Interviewer: This site on a nucleoside deaminase from Pseudomonadota mixes exposed hydrophobic side chains with charges of both signs, so a binder must cover the former without stranding the latter.

The target sequence is MPPPRPDADAHRAWLTRAIELGRSNLVSGDGGPFGAVIVMDGQVIGEGRNQVLQTHDPTAHAEVMALRQACTRLGRHQLPQAILYSSCEPCPMCLSAAYWAHIPRVYFAATRDDAAAAGFIDAELYALFEQRKRATMAIEQIDLPEARAALSAWIDSPLHQPY

The starting 78-residue minibinder is MVDLTGFNLEELQAILAVVSAKFDDELTELKAKAKKHGKNSPEFSIQRARGQAAFDLLHQLFQQIDRAAAEERRRARQ

Backbone model:
């Protein structure tokens, strides 16, 4: 990365853009006031804003939408040279999405406590990940050997592409 | 849709600051219209359209800034 002062100004600009994308929802009503931008080589390659209410898709968070746009534009499913800028600290779902896209660095402006004060609370989701506690979701295995067989077939498949 | 050809990156960023301030004003007015007239009022609907137009312009500026920044990087690599 270049020296902190020039990078710091660029990071603030990208975060400001993410914030404004989220604030557009104050007029659209499409979702919560969250936005995200993905940058590679100093270029925006993807943008997202929360569209949960508009799309009826509970996964349509700003970060997920930005990742989808970036990957579609580039024709790839991994972005190891990109940086994610989120208007607010990503929830565990969005961090997981960034992980699978191989995003090496995330910047955010508002905190998860700020989001919680506005009614966007992810504390139980973190508890689910850490301790598998049953808060509002029961998770149970039903062991079916066919599922393991499908995974073995994937490994042996001529169409196999690990990711 | 706004033609911004002929503006350099510094000029575009100055325009962005002005348009961003306008969008702030439109959001403030949107809240005031809801409080005064209600969210189902024609006054609120008109203000939503104004807010959307301000954001659409702001978003077009982001795209133009992206193009101008890419051009500067390409020239610097020569």
């Amino acid at each position: 990365m270049p020296p902190p002062r020039p990078d710091a100004d660029a990071h603030r600009a990208w975060l400001t853009r993410a914030i404004e994308l989220g604030r557009s929802n104050l007029v659209s009503g499409d979702g919560g006031p969250f936005g995200a931008v993905i940058v590679m080589d100093g270029q925006v390659i993807g943008e997202g804003r929360n569209q949960v209410l508009q799309t009826h898709d509970p996964t349509a968070h700003a970060e997920v939408m930005a990742l989808r746009q970036a990957c579609t534009r580039l024709g790839r499913h991994q972005l190891p040279q990109a940086i994610l800028y989120s208007s607010c600290e990503p929830c565990p779902m969005c961090l997981s999405a960034a992980y699978w896209a191989h995003i090496p660095r995330v910047y955010f402006a508002a905190t998860r406590d700020d989001a919680a004060a506005a009614g966007f609370i992810d504390a139980e989701l973190y508890a689910l990940f850490e301790q598998r506690k049953r808060a509002t979701m029961a998770i149970e295995q039903i062991d079916l050997p066919e599922a393991r067989a499908a995974l073995s077939a994937w490994i042996d498949s001529p169409l196999h592409q690990p990711y | 849709m706004v033609d911004l050809t002929g503006f350099n990156l510094e000029e575009l960023q100055a325009i962005l600051a002005v348009v961003s301030a306008k969008f702030d004003d439109e959001l403030t007015e949107l809240k005031a219209k809801a409080k005064k007239h209600g969210k189902n009022s024609p006054e609120f609907s008109i203000q939503r359209a104004r807010g959307q137009a301000a954001f659409d312009l702001l978003h077009q500026l982001f795209q133009q800034i992206d193009r101008a920044a890419a051009e500067e990087r390409r020239r610097a690599r020569q």

How do they meet?

Designer: Two binder helices lie against a target helix and the neighboring strands and loops. All structures and binding changes here are computed, not measured.

Interviewer: Does changing the binder's aspartate 24 to arginine, leucine 58 to aspartate and alanine 69 to proline hurt binding?

Designer: Yes, predicted binding suffers badly, and no reliable placement emerges. Plausibly, Arg24 repels its former salt-bridge partner, target Arg23, Asp58 repels target Glu20, and proline disrupts the second helix. Their effects cannot be separated.

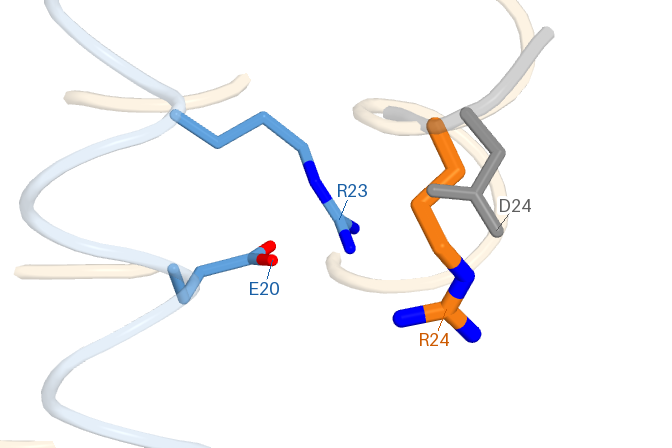
Aspartate 24 to arginine beside target Glu20 and Arg23, with the old side chain gray, the new orange and target residues blue. Only one of the repeated predictions is pictured each time, with dashes for its possible hydrogen bonds; the description keeps to bonds found in a majority of the models.

Interviewer: Are phenylalanine 23 to tyrosine, arginine 48 to threonine and phenylalanine 62 to tryptophan likely to be harmful?

Designer: Yes, likely harmful. Tyr23 gains backbone hydrogen bonds and Trp62 reaches target Leu21, but the shorter Thr48 loses arginine's hydrogen bonds to the backbone of target Val27 and Ser28. Binder Ser20 and Leu27 also lose contacts, perhaps outweighing the gains.

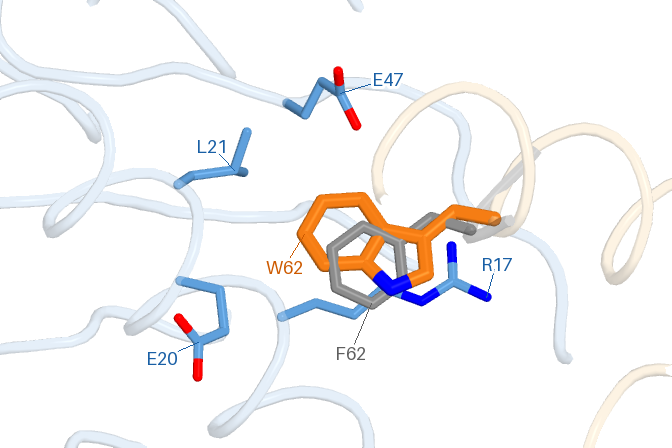
Phenylalanine 62 to tryptophan, with target Arg17, Glu20, Leu21 and Glu47.

Interviewer: With serine 20 to lysine and lysine 31 to methionine, both in the first helix, does the design lose affinity?

Designer: No, it gains predicted affinity and becomes the current lead. Where serine hydrogen-bonded to target Glu20, Lys20 forms a salt bridge and reaches target Thr16. That probably helps despite the nearby positive Arg23 of the target, though Met31, newly grazing target Leu26, may contribute.

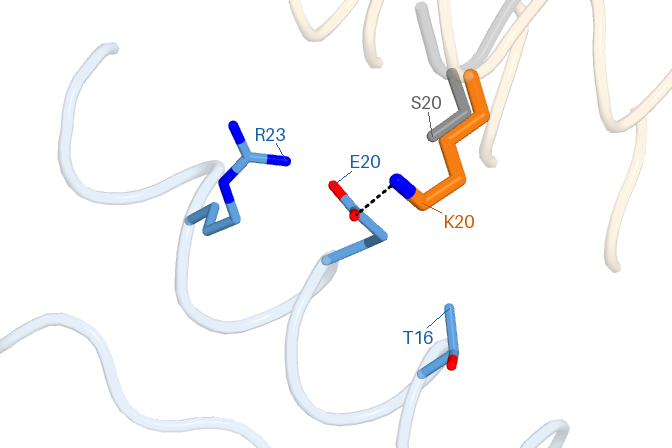
Serine 20 to lysine, with target Thr16, Glu20 and Arg23.

Interviewer: Do lysine 20 to phenylalanine, aspartate 24 to serine and alanine 69 to serine hurt binding?

Designer: Yes, severely in the prediction. Phe20 still rests against target Glu20 and Ser24 brushes target Arg23, but both salt bridges vanish, the likeliest cause. Ser69, like alanine, only skims target Gln43.

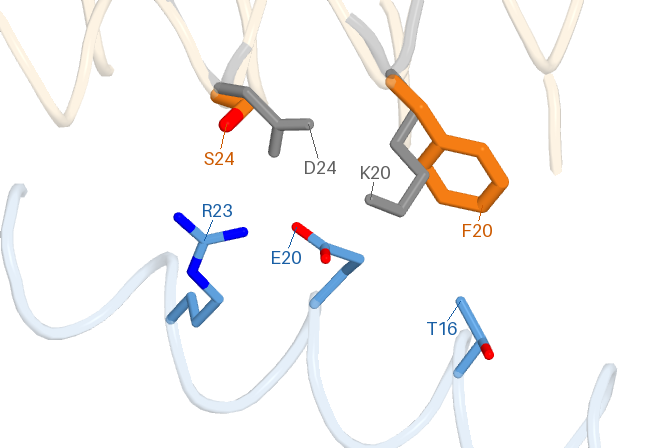
Lysine 20 to phenylalanine and aspartate 24 to serine, with target Thr16, Glu20 and Arg23.

Interviewer: Is harm likely from leucine 27 to glutamine with alanine 69 to glutamate?

Designer: Yes, considerable harm is predicted. On the first helix, Gln27 trades leucine's nonpolar contact with target Arg23 and Leu26 for a backbone hydrogen bond, possibly a poor exchange. Glu69 adds charge while merely grazing target Gly42.

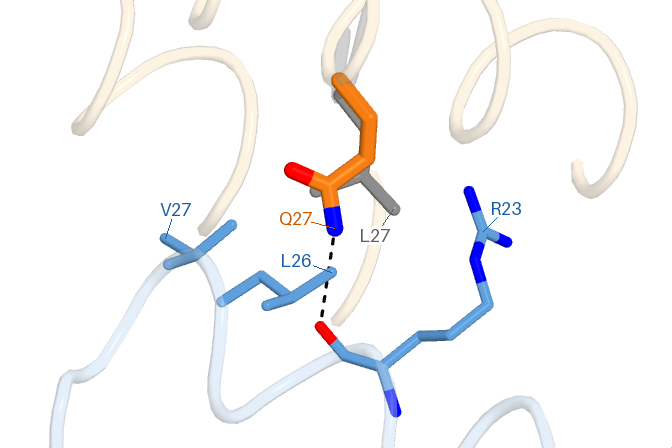
Leucine 27 to glutamine, with target Arg23, Leu26 and Val27.

Interviewer: Is affinity lost with leucine 30 to isoleucine, aspartate 66 to phenylalanine and alanine 69 to aspartate?

Designer: Yes, modelled affinity falls sharply. Ile30 keeps the contact with target Val27, but Phe66 abandons the salt bridge to target Arg17 and leans on target Gly42 and Gln43. Asp69 finds no partner, and binder Arg73 releases target Asp41. I suspect the lost polar pairings.

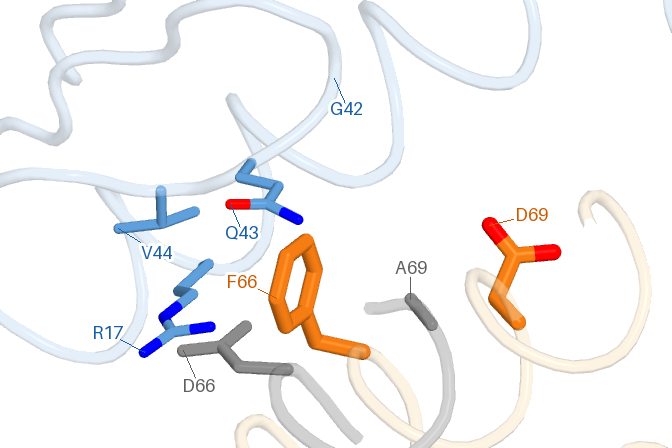
Aspartate 66 to phenylalanine and alanine 69 to aspartate, with target Arg17, Gly42, Gln43 and Val44.

Interviewer: Do histidine 59 to arginine, phenylalanine 62 to valine and aspartate 66 to histidine hurt binding?

Designer: Yes, predicted binding is far weaker, with no trustworthy arrangement. In the current lead, these second-helix residues hydrogen-bond to target Glu47, cover target Arg17 and Glu20, and pair with Arg17's charge, respectively. Altering them together may remove too much support.

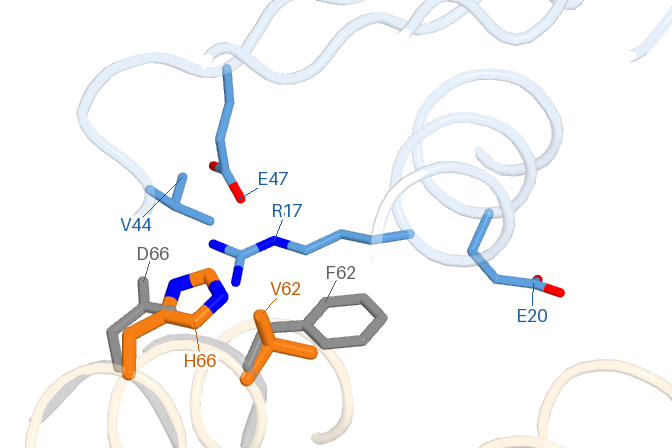
Aspartate 66 to histidine and phenylalanine 62 to valine, overlaid on the earlier design's pose, with target Arg17, Glu20, Val44 and Glu47.

Interviewer: Are glutamine 63 to leucine, alanine 69 to serine and arginine 73 to lysine likely to be harmful?

Designer: No, likely beneficial, and this design becomes the current lead. Ser69 now hydrogen-bonds to target Gln43. Lys73 keeps arginine's hydrogen bond to the backbone of target Asp41 and adds a salt bridge with it, while binder Arg77 also pairs with that aspartate. Leu63 lightly touches target Arg17 and Glu47. The second helix's far end seems better anchored, though no single replacement can claim the credit.

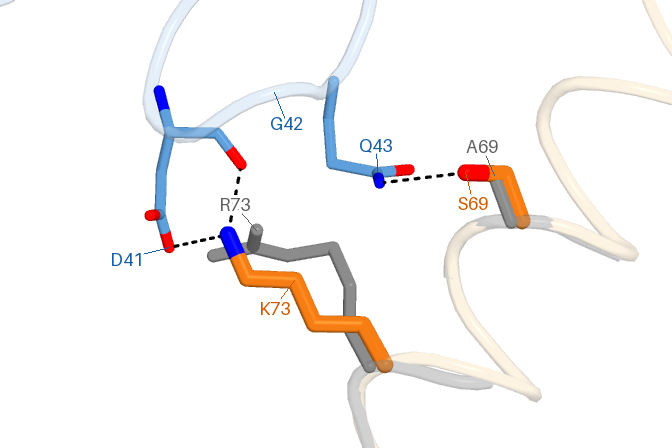
Arginine 73 to lysine and alanine 69 to serine, with target Asp41, Gly42 and Gln43.

Interviewer: Does a design with alanine 14 to valine, glycine 51 to alanine and isoleucine 65 to methionine lose affinity?

Designer: No, predicted affinity is preserved. Ala51's methyl group firms up glycine's faint contact with target Val27, which binder Phe23 also reaches, while positions 14 and 65 stay off the interface. The current lead stands.

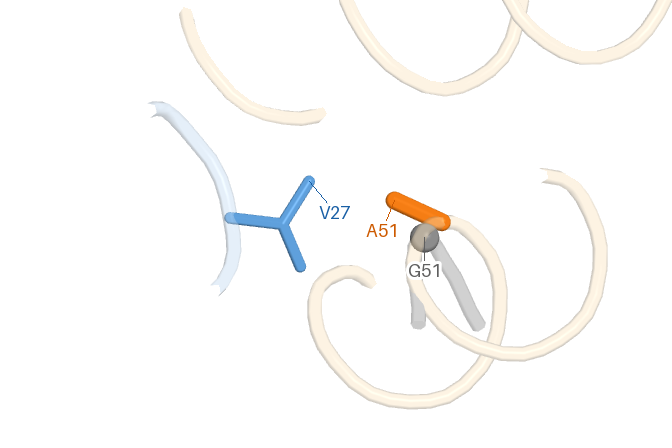
Glycine 51 to alanine, with target Val27.

Interviewer: Do leucine 27 to tyrosine, phenylalanine 62 to methionine and aspartate 66 to phenylalanine hurt binding?

Designer: Yes, heavily by prediction, leaving no dependable model of the complex. Tyrosine may crowd leucine's place beside target Arg23 and Leu26, methionine lacks the flat ring that covered target Arg17 and Glu20, and Phe66 cannot balance Arg17's charge.

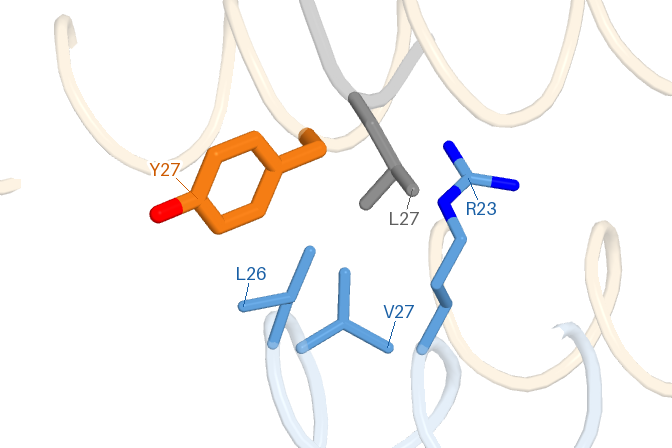
Leucine 27 to tyrosine, with target Arg23, Leu26 and Val27.

Interviewer: Is phenylalanine 55 to serine with serine 69 to aspartate likely to be harmful?

Designer: Yes, likely very harmful. Phe55, midway along the second helix, covers target Leu21 and Ser24, and serine is probably too small and polar to substitute. Asp69 loses the hydrogen bond to target Gln43, and the binder's Lys20 and Leu27 shed contacts too.

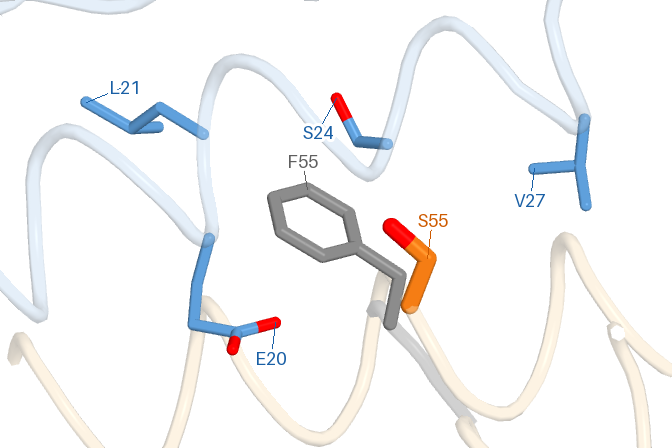
Phenylalanine 55 to serine, with target Glu20, Leu21, Ser24 and Val27.

Interviewer: Is affinity lost with phenylalanine 62 to leucine, serine 69 to alanine and alanine 70 to isoleucine?

Designer: Yes, computed affinity drops steeply. Leu62 retains target Arg17 but loses target Glu20. Ala69 has no hydroxyl for target Gln43, and although Ile70 settles against that glutamine, the salt bridges to target Asp41 disappear. Added nonpolar contact apparently fails to compensate.

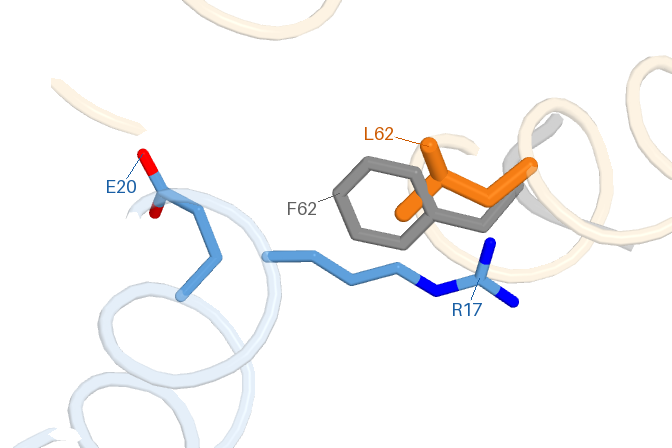
Phenylalanine 62 to leucine, with target Arg17 and Glu20.

Interviewer: Do serine 45 to glutamine and isoleucine 46 to threonine hurt binding?

Designer: No, predicted binding is essentially unchanged, and neither is kept. These positions, early in the second helix, make no lasting target contact before or after.

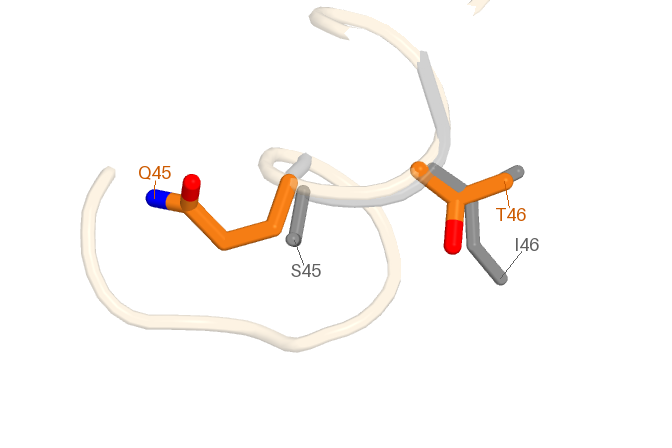
Serine 45 to glutamine and isoleucine 46 to threonine, with no target residue near enough to draw.

Interviewer: Are alanine 14 to valine, alanine 68 to valine and alanine 76 to glycine likely to be harmful?

Designer: No, likely neutral, so the current lead stays. Valine and glycine suit helices less well than alanine, but neither the old nor the new residues engage the target, which may explain the tolerance.

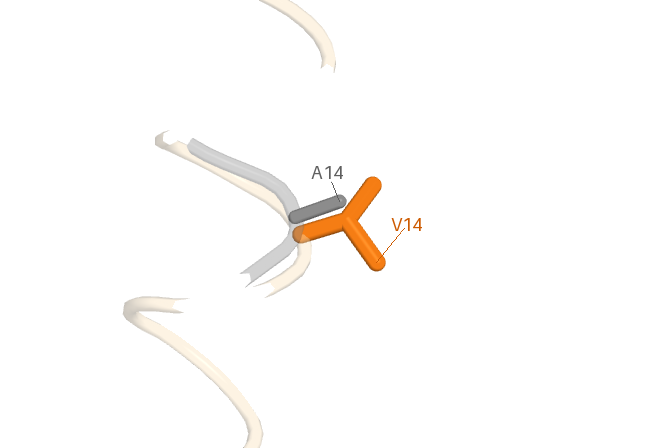
Alanine 14 to valine, with no target residue near enough to draw.

Interviewer: Does combining serine 45 to glutamine with glycine 51 to alanine cost affinity?

Designer: No, expected affinity holds. Gln45 stays clear of the target, and binder Ala51 and Phe23 again meet target Val27. That extra contact brings no evident gain, so neither replacement is kept.

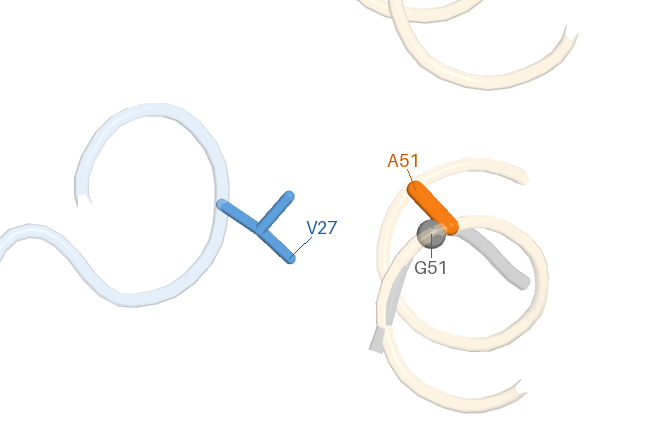
Glycine 51 to alanine, with target Val27.

Interviewer: Which design comes out best?

Designer: The one carrying serine 20 to lysine, lysine 31 to methionine, glutamine 63 to leucine, alanine 69 to serine and arginine 73 to lysine. It is predicted to bind better than the start, with a confidently modelled interface.

Its sequence is MVDLTGFNLEELQAILAVVKAKFDDELTELMAKAKKHGKNSPEFSIQRARGQAAFDLLHQLFLQIDRASAEEKRRARQ

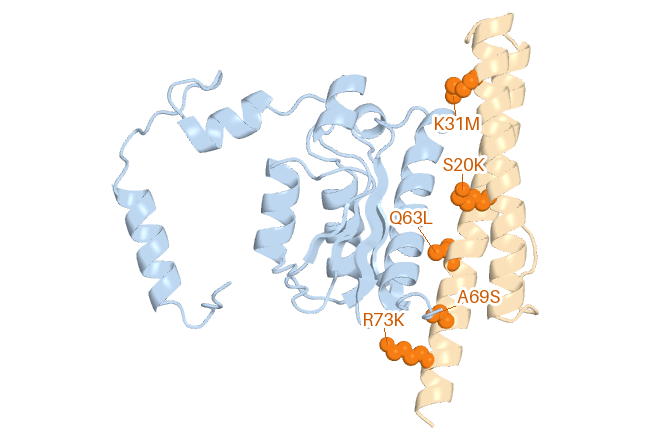
The final complex, target pale blue and binder pale orange, with side chains that differ from the start as orange spheres.

Interviewer: What does this target want from a binder?

Designer: The predictions favor a hydrophobic center bordered by matched charges, though the replacements come in groups, so individual roles are inferred. The binder's Phe23, Leu27, Leu30, Phe55, Leu58 and Phe62 cover the target helix. Around them, binder Lys20 pairs with target Glu20, Asp24 with target Arg23, Asp66 with target Arg17, and Lys73 and Arg77 with target Asp41. Hydrogen bonds run from binder Arg48 to the target backbone, His59 to target Glu47, and Ser69 to target Gln43.

The predictions argue against breaking those salt bridges, shrinking the phenylalanines at 55 and 62, making position 27 polar or bulky, and placing an acid or proline at 69.